A nanobody against a Bradyrhizobium DUF6894 protein

The starting design was a nanobody modelled across the strands and neighbouring helix of its target, a DUF6894 domain-containing protein from an unclassified Bradyrhizobium. All structures and outcomes here came from computed models of the complex, not from measurements.

Target sequence: MPRYSFHLNRNDKAALDIAGLTFLDHQAAWEEATMACGEMIRTIDGHLQPGAGWRMEVTDEAGKLIYRLRFIAESFE

Starting nanobody: QVQLQESGGGLVQTGGSLRLSCKASGRNSKGYVTAWSRQAPGKQREFVASIFYSEVYTYYSGSVKGRFTVSRDNAKETVYLQMNDLKPEDSAVYYCAALPLGGSPDDEDPDLYWGRGTQVTVSS

Predicted starting complex, target first:
Amino acid sequence: MPRYSFHLNRNDKAALDIAGLTFLDHQAAWEEATMACGEMIRTIDGHLQPGAGWRMEVTDEAGKLIYRLRFIAESFE
Amino acid sequence: QVQLQESGGGLVQTGGSLRLSCKASGRNSKGYVTAWSRQAPGKQREFVASIFYSEVYTYYSGSVKGRFTVSRDNAKETVYLQMNDLKPEDSAVYYCAALPLGGSPDDEDPDLYWGRGTQVTVSS
């Protein structure tokens, strides 16, 4: 089965890489990354600070970026 | 603000088991993604396993899937790595890291927190 990596980045400063994951295909990897992002947002529980936000990026075994999800909070007067 | 401490490493025979612990102390936050990584001498650090706040979202590298299990105990602010069927290639220093999900009250976003590591040695 093909291998993928999830790259979790907070505000372009802190990064956590989850590498060597096996999924059936790109769509399976995308669906899992989306569900994981949903759990992250639920866990923040209203404490997301305005700023650059979060990125979840999915790469294939060759390191090619295939998906990016972003979550951004902005404040206005 | 958060300090991580790994424990549970040691010497074990091939086929044996160990359980590593990653205890968080300091500012209490429930929104961490915690990951285990390892580094053997002369090799790059590699991902082992991760756990989101919910134990439903766990991920494993292909090299450890089926042999290692990550779990958490929220009351103890501790994440565990149960390592079964250990092999000599599992020998490494194991590190835990935590990525805070929520904001900081100090207006500065924290970096990824790391532990100091615990040595695992698997003899043949």

Numbering runs sequentially along each chain, not by an antibody scheme. The binder's CDR2 loop laid Phe52, Tyr57 and Tyr59 against the helix, with Phe52 and Tyr59 also reaching the strands. Val33 of CDR1 joined Leu99 and Leu112 of CDR3 around target Leu16. This design was the first reference, the running best against which mutations were compared.

The first design put serine in place of Gly102 and proline in place of Gly103, in CDR3. The glycine backbones had hydrogen-bonded to target Arg10 and His47, respectively. It ranked about level, and the reference stayed. Both bonds disappeared, but the backbone of binder Pro110 picked up Arg10, perhaps compensating.

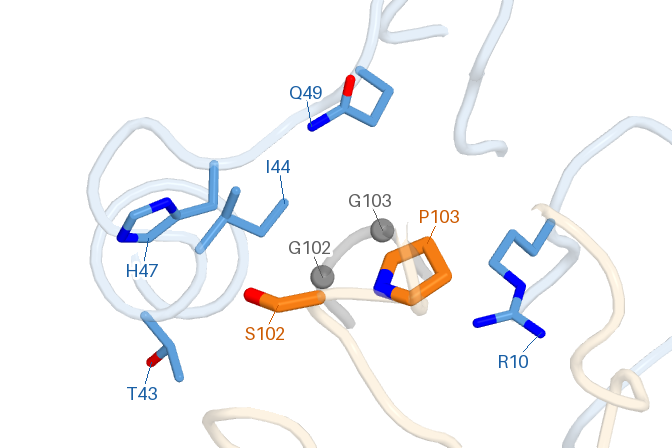
Serine and proline in place of Gly102 and Gly103 near target Arg10 and His47, with old side chains gray, new ones orange and target residues blue. Here and below, any dashes link polar atoms that lie close in one sampled model; the text follows the consensus of the predictions, so the two can differ.

Next came tryptophan in place of both Val33 and Gly103, and tyrosine in place of Phe52. On the target, Val33 had touched Leu8 and Leu16, Gly103 had bonded to His47, and Phe52 had met Ile18, Ala36 and Met40. The design ranked far lower. No reliable binding pose emerged, so crowding by the larger side chains was only a guess.

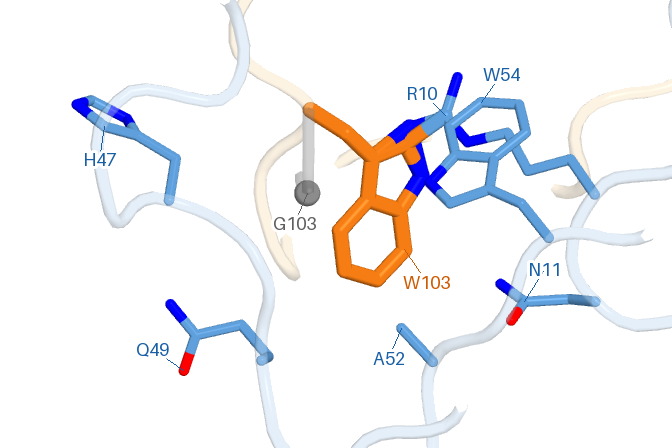
Tryptophan in place of Gly103, near target Arg10, His47 and Trp54.

Another design had glycine in place of Tyr59, isoleucine in place of Gly102 and proline in place of Leu112. Tyr59 had rested on target Phe6, Ile18 and Leu21 and hydrogen-bonded to Glu32, while the others met Arg10 and Leu16. It ranked far lower and could not be placed with confidence. Removing so well connected a ring was a plausible contributor.

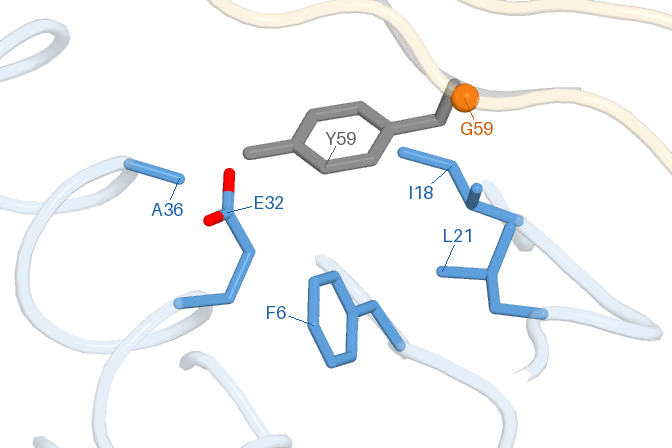
Glycine in place of Tyr59, laid onto the earlier pose near target Phe6, Ile18 and Glu32.

Phenylalanine then went in place of Lys30, tryptophan in place of Tyr57 and proline in place of Leu99. Lys30, in CDR1, had grazed target Thr43, Tyr57 had lain along Met35, Ala36 and Glu39, and Leu99 had covered Leu8 and Leu16. The ranking was far lower, with no dependable pose to explain why.

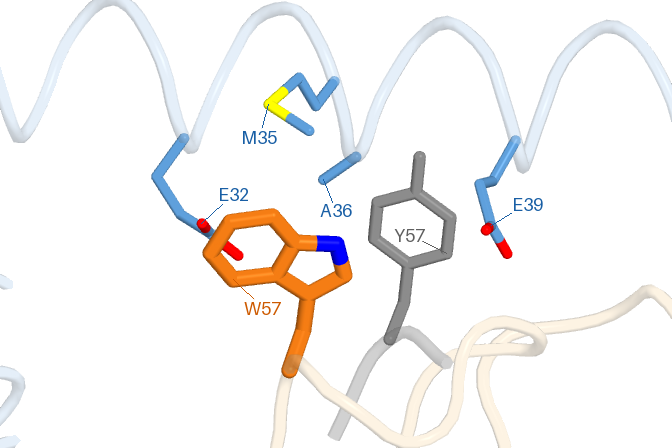
Tryptophan in place of Tyr57, near target Met35, Ala36 and Glu39.

The next design put threonine in place of both Gly31 and Val33, and methionine in place of Phe52. Gly31 had skimmed target Thr43, while the other two covered hydrophobic surface around Leu16 and Ile18. It ranked far lower. Thr33 held no lasting contact, Met52 met target Phe6, Glu32, Ala36 and Met56, and its CDR2 neighbours lost packing. A more polar side chain and a more flexible one may have unsettled the fit.

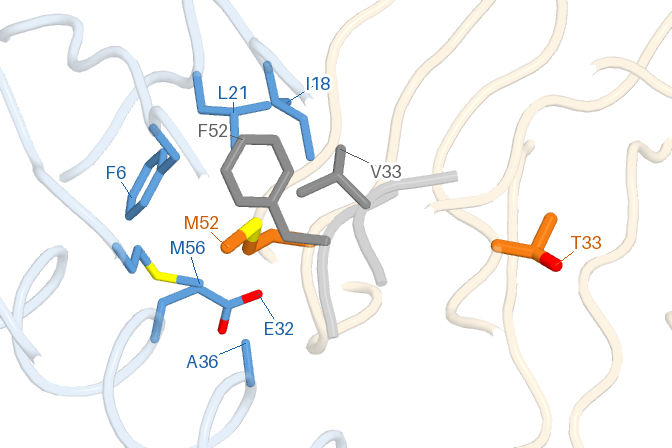
Methionine and threonine in place of Phe52 and Val33 near target Phe6 and Ala36, with the old binder laid onto the new pose.

Within CDR3, tryptophan went in place of Gly102, arginine in place of Asp109 and phenylalanine in place of Leu112. The old residues had, respectively, bonded to target Arg10, brushed Lys13 and leaned on Leu16. This design ranked lower. Trp102 reached target Ile44, Leu48 and Trp54, but Gly103 lost its bond to His47, Phe112 made only glancing contact and Arg109 held none. Those losses may have outweighed the new packing.

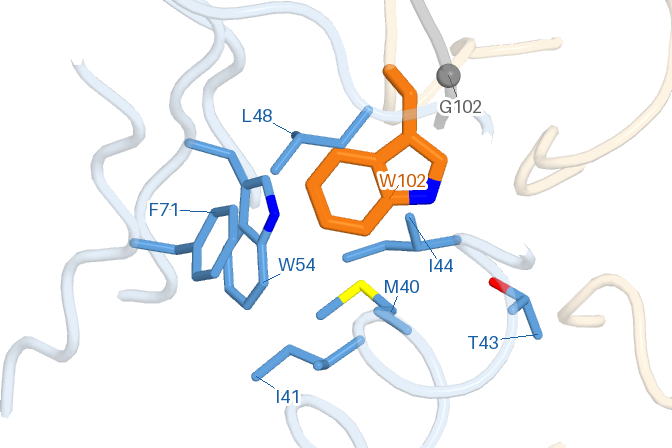
Tryptophan in place of Gly102, near target Ile44, Leu48 and Trp54.

Then came leucine in place of Phe52, alanine in place of Leu99 and phenylalanine in place of Leu101. Phe52 and Leu101 had shared target Met40, and Leu99 had covered Leu8 and Leu16. The result ranked far lower, and its pose was uncertain. Shrinking positions 52 and 99 may have left gaps in the hydrophobic centre.

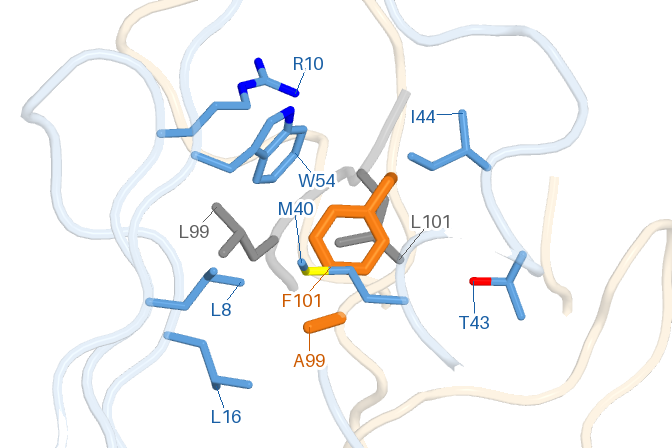
Phenylalanine and alanine in place of Leu101 and Leu99, near target Leu8, Leu16 and Met40.

Arginine in place of Tyr59 was paired with proline in place of Asp111, in CDR3. The tyrosine had spanned target Phe6, Ile18, Leu21 and Glu32, while the aspartate only grazed Lys13 and Ala14. The pair ranked far lower. No trustworthy pose emerged, though a charge on hydrophobic surface or a constrained loop could have been costly.

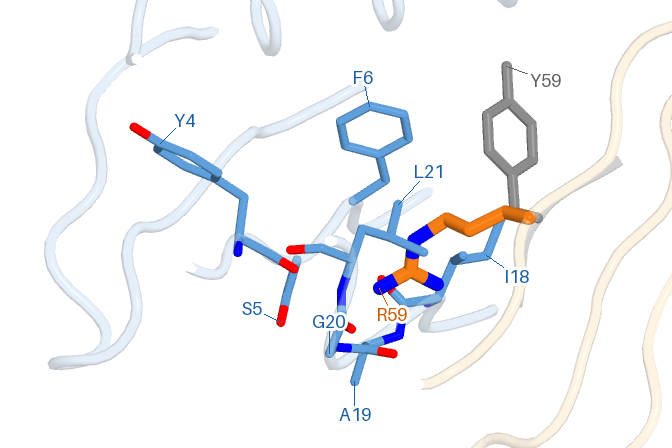
Arginine in place of Tyr59, laid onto the earlier pose near target Phe6, Ile18 and Leu21.

The following design put proline in place of Tyr53, glycine in place of Glu55 and valine in place of Gly102. In CDR2, Tyr53 had touched target Thr43 and Glu55 had no regular partner, while Gly102 had bonded to Arg10. It ranked higher and became the reference, with all three mutations carried forward. Pro53 met target Glu39 and Thr43, binder Ser54 traded packing for a side-chain hydrogen bond to Glu39, and Val102 met Ile44 and His47, although Gly103 lost its bond. A closer fit to the helix may have helped, as may removing a negative charge near Glu39.

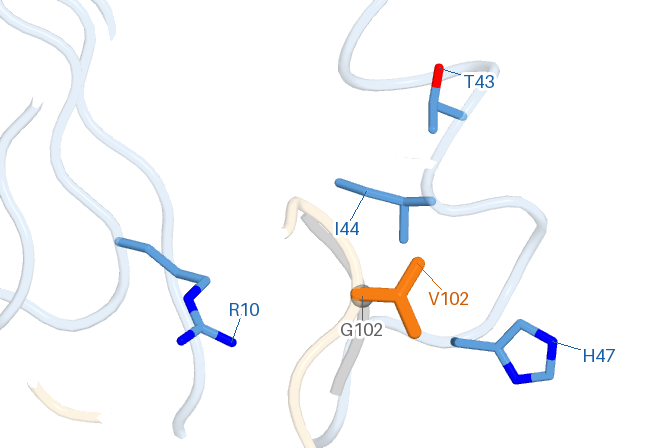
Valine in place of Gly102, near target Ile44 and His47.

Histidine was then tried in place of both Pro53, which lay against target Glu39 and Thr43, and Ser54, which bonded to Glu39. The ranking was essentially unchanged, and neither mutation was kept. His53 retained Thr43, and His54 hydrogen-bonded to target Glu39 and Arg42, but that wider reach brought no evident gain.

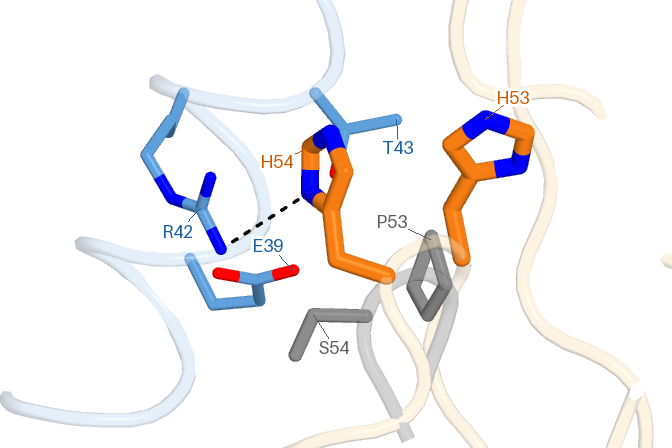
Histidine in place of Ser54 and Pro53, near target Glu39, Arg42 and Thr43.

Isoleucine in place of Val33 came with glutamine in place of Asp111. The valine had touched target Leu8 and Leu16, and the aspartate had skimmed Lys13 and Ala14. This design ranked higher, and both mutations entered the reference. Gln111 hydrogen-bonded to the backbone of target Arg10 and lay against Arg10, Lys13 and Ala15. Ile33 kept Leu16, and binder Leu99 gained Ala15. Glutamine's greater length and ability to donate a hydrogen bond probably suited this strand, though neither mutation was tested alone.

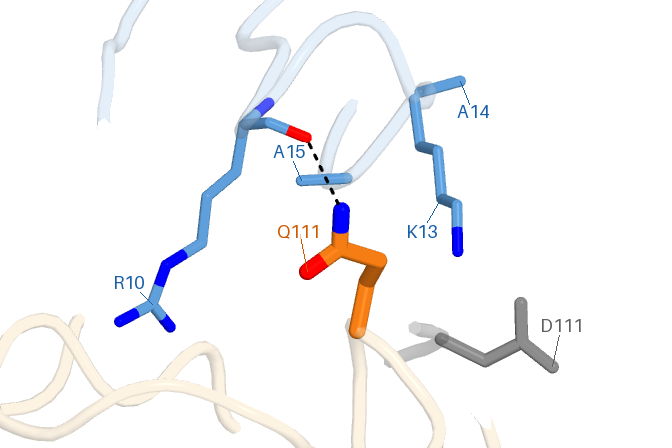
Glutamine in place of Asp111, near target Arg10, Lys13 and Ala15.

Next, tyrosine went in place of both Leu99 and Val102, and phenylalanine in place of Leu101. In this reference, Leu99 touched target Leu8, Ala15, Leu16 and Trp54, Leu101 touched Met40, Thr43 and Trp54, and Val102 met His47. The design ranked lower. Tyr99 hydrogen-bonded to the target backbone at Asn9, Arg10 and Ala14, and Tyr102 reached Arg10 and Ile44, but positions 99 and 101 both lost Trp54. The rings may have fitted less snugly despite their new bonds.

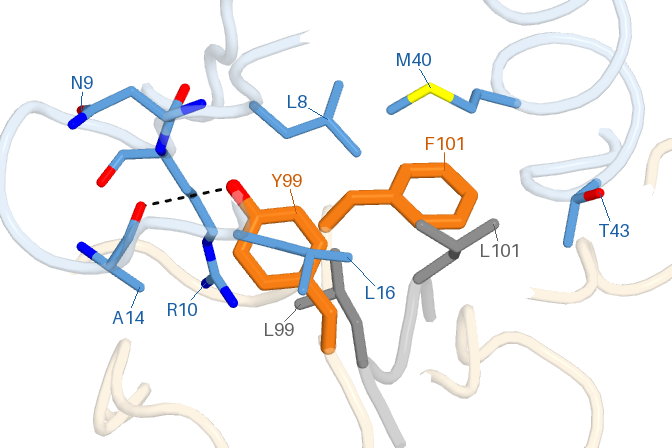
Tyrosine and phenylalanine in place of Leu99 and Leu101, near target Leu8, Arg10 and Met40.

Another design put proline in place of Gly103 and aspartate in place of Gln111. The glycine now just brushed target Arg10, whose backbone the glutamine held. It ranked alongside the reference and was not adopted. Pro103 had no lasting partner, while Asp111 formed a salt bridge with target Lys13, possibly making up for the glutamine's contacts.

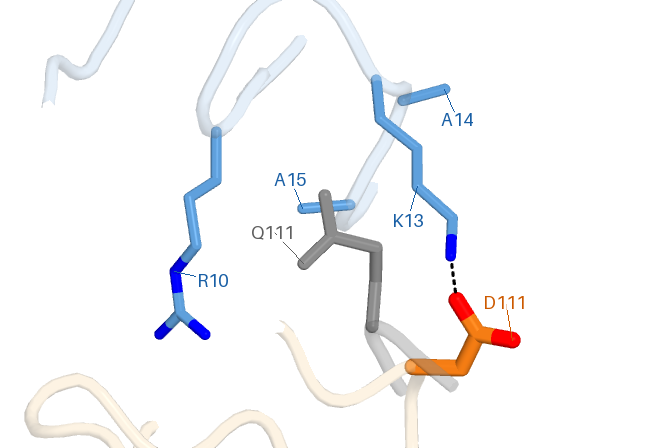
Aspartate in place of Gln111, near target Arg10 and Lys13.

Leucine in place of Tyr59 was combined with proline in place of Leu99, changing the residues over the target's Phe6 and Leu8 patches. The combination ranked far lower. Leu59 kept the tyrosine's packing partners but could not hydrogen-bond to target Glu32, and Pro99 lost Leu8 and Trp54. Binder Tyr57 took up Glu32, apparently without offsetting the losses.

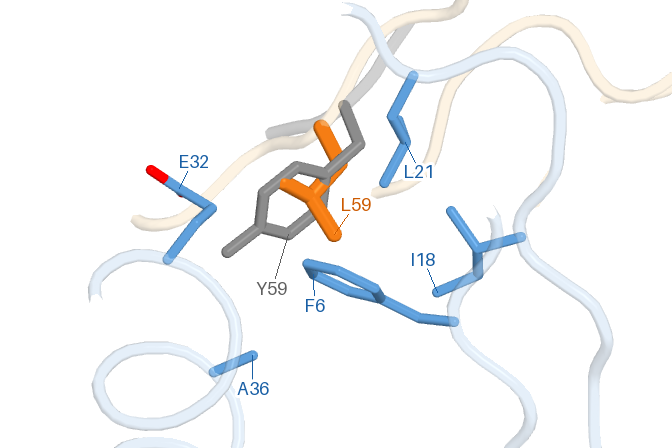
Leucine in place of Tyr59, near target Phe6, Ile18 and Glu32.

Tryptophan then went in place of both Tyr59 and Pro105, with tyrosine in place of Gln111. Tyr59 had bridged the target's strands and Glu32, and the two CDR3 residues had touched Arg10. This design ranked far lower. Trp59 kept the old contacts and added target Ala36, and Trp105 still met Arg10, but Tyr111 lacked the backbone bond. Binder Ile33, Phe47 and Phe52 lost strand contacts, suggesting that the extra bulk displaced them.

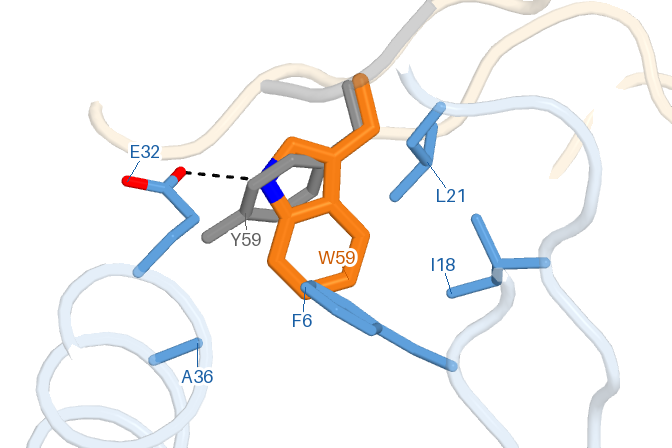
Tryptophan in place of Tyr59, near target Phe6, Glu32 and Ala36.

A further design had tryptophan in place of Tyr57, phenylalanine in place of Leu101 and isoleucine in place of Pro105. Tyr57 had touched target Met35 and Glu39, Leu101 had reached Met40, Thr43 and Trp54, and Pro105 had met Arg10. It ranked far lower. Trp57 gained no partners, Ile105 lost its hold, and both Phe101 and binder Leu99 came away from Trp54, which suggested poorer seating of CDR3.

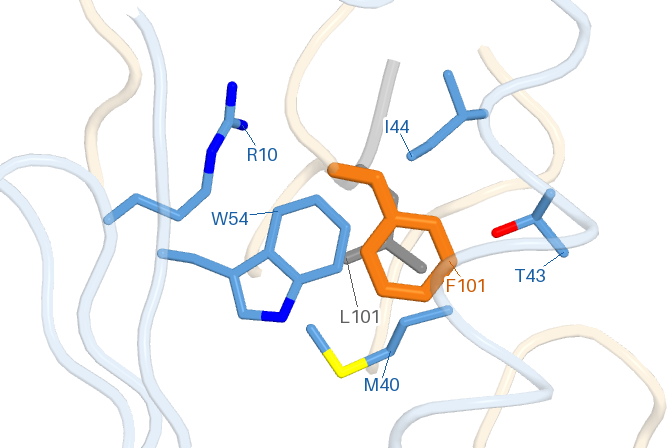
Phenylalanine in place of Leu101, near target Met40, Thr43 and Trp54.

The best design overall carried Ile33, Pro53, Gly55, Val102 and Gln111. It ranked far higher than the start, with a confidently predicted interface.

Final nanobody: QVQLQESGGGLVQTGGSLRLSCKASGRNSKGYITAWSRQAPGKQREFVASIFPSGVYTYYSGSVKGRFTVSRDNAKETVYLQMNDLKPEDSAVYYCAALPLVGSPDDEDPQLYWGRGTQVTVSS

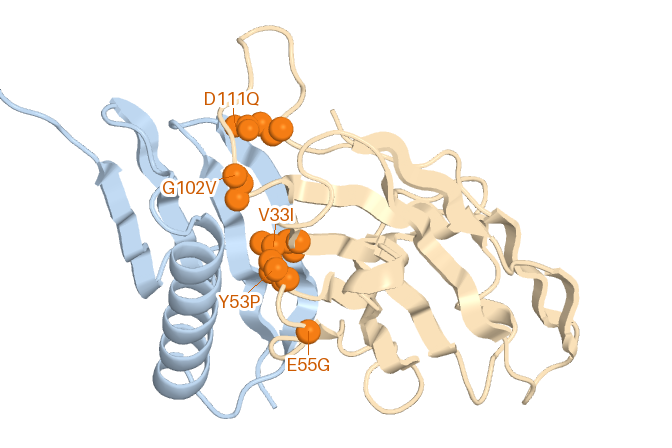
The whole final complex, with the target pale blue, the binder pale orange and the side chains changed from the start as orange spheres.

The predictions favored a closely fitted hydrophobic centre, although mutations always came in groups, so each position's preference remained an inference. On the binder, that meant phenylalanine at 52 over target Ile18 and Met40, tyrosine at 57 along the helix, and tyrosine at 59 to cover the strands while bonding to Glu32. It also meant branched aliphatic side chains at 33, 99 and 112 around target Leu16, with leucines at 99 and 101 reaching Trp54.

At the rim, the predictions favored compact residues at binder positions 53 to 55, including a hydrogen-bond donor at 54 for target Glu39, a modest hydrophobic residue at 102, and glutamine or aspartate at 111 near target Arg10 and Lys13. They disfavored designs that replaced the binder's Phe52 or Tyr59, shortened Leu99 or pushed larger rings into the centre, even when those rings made new contacts.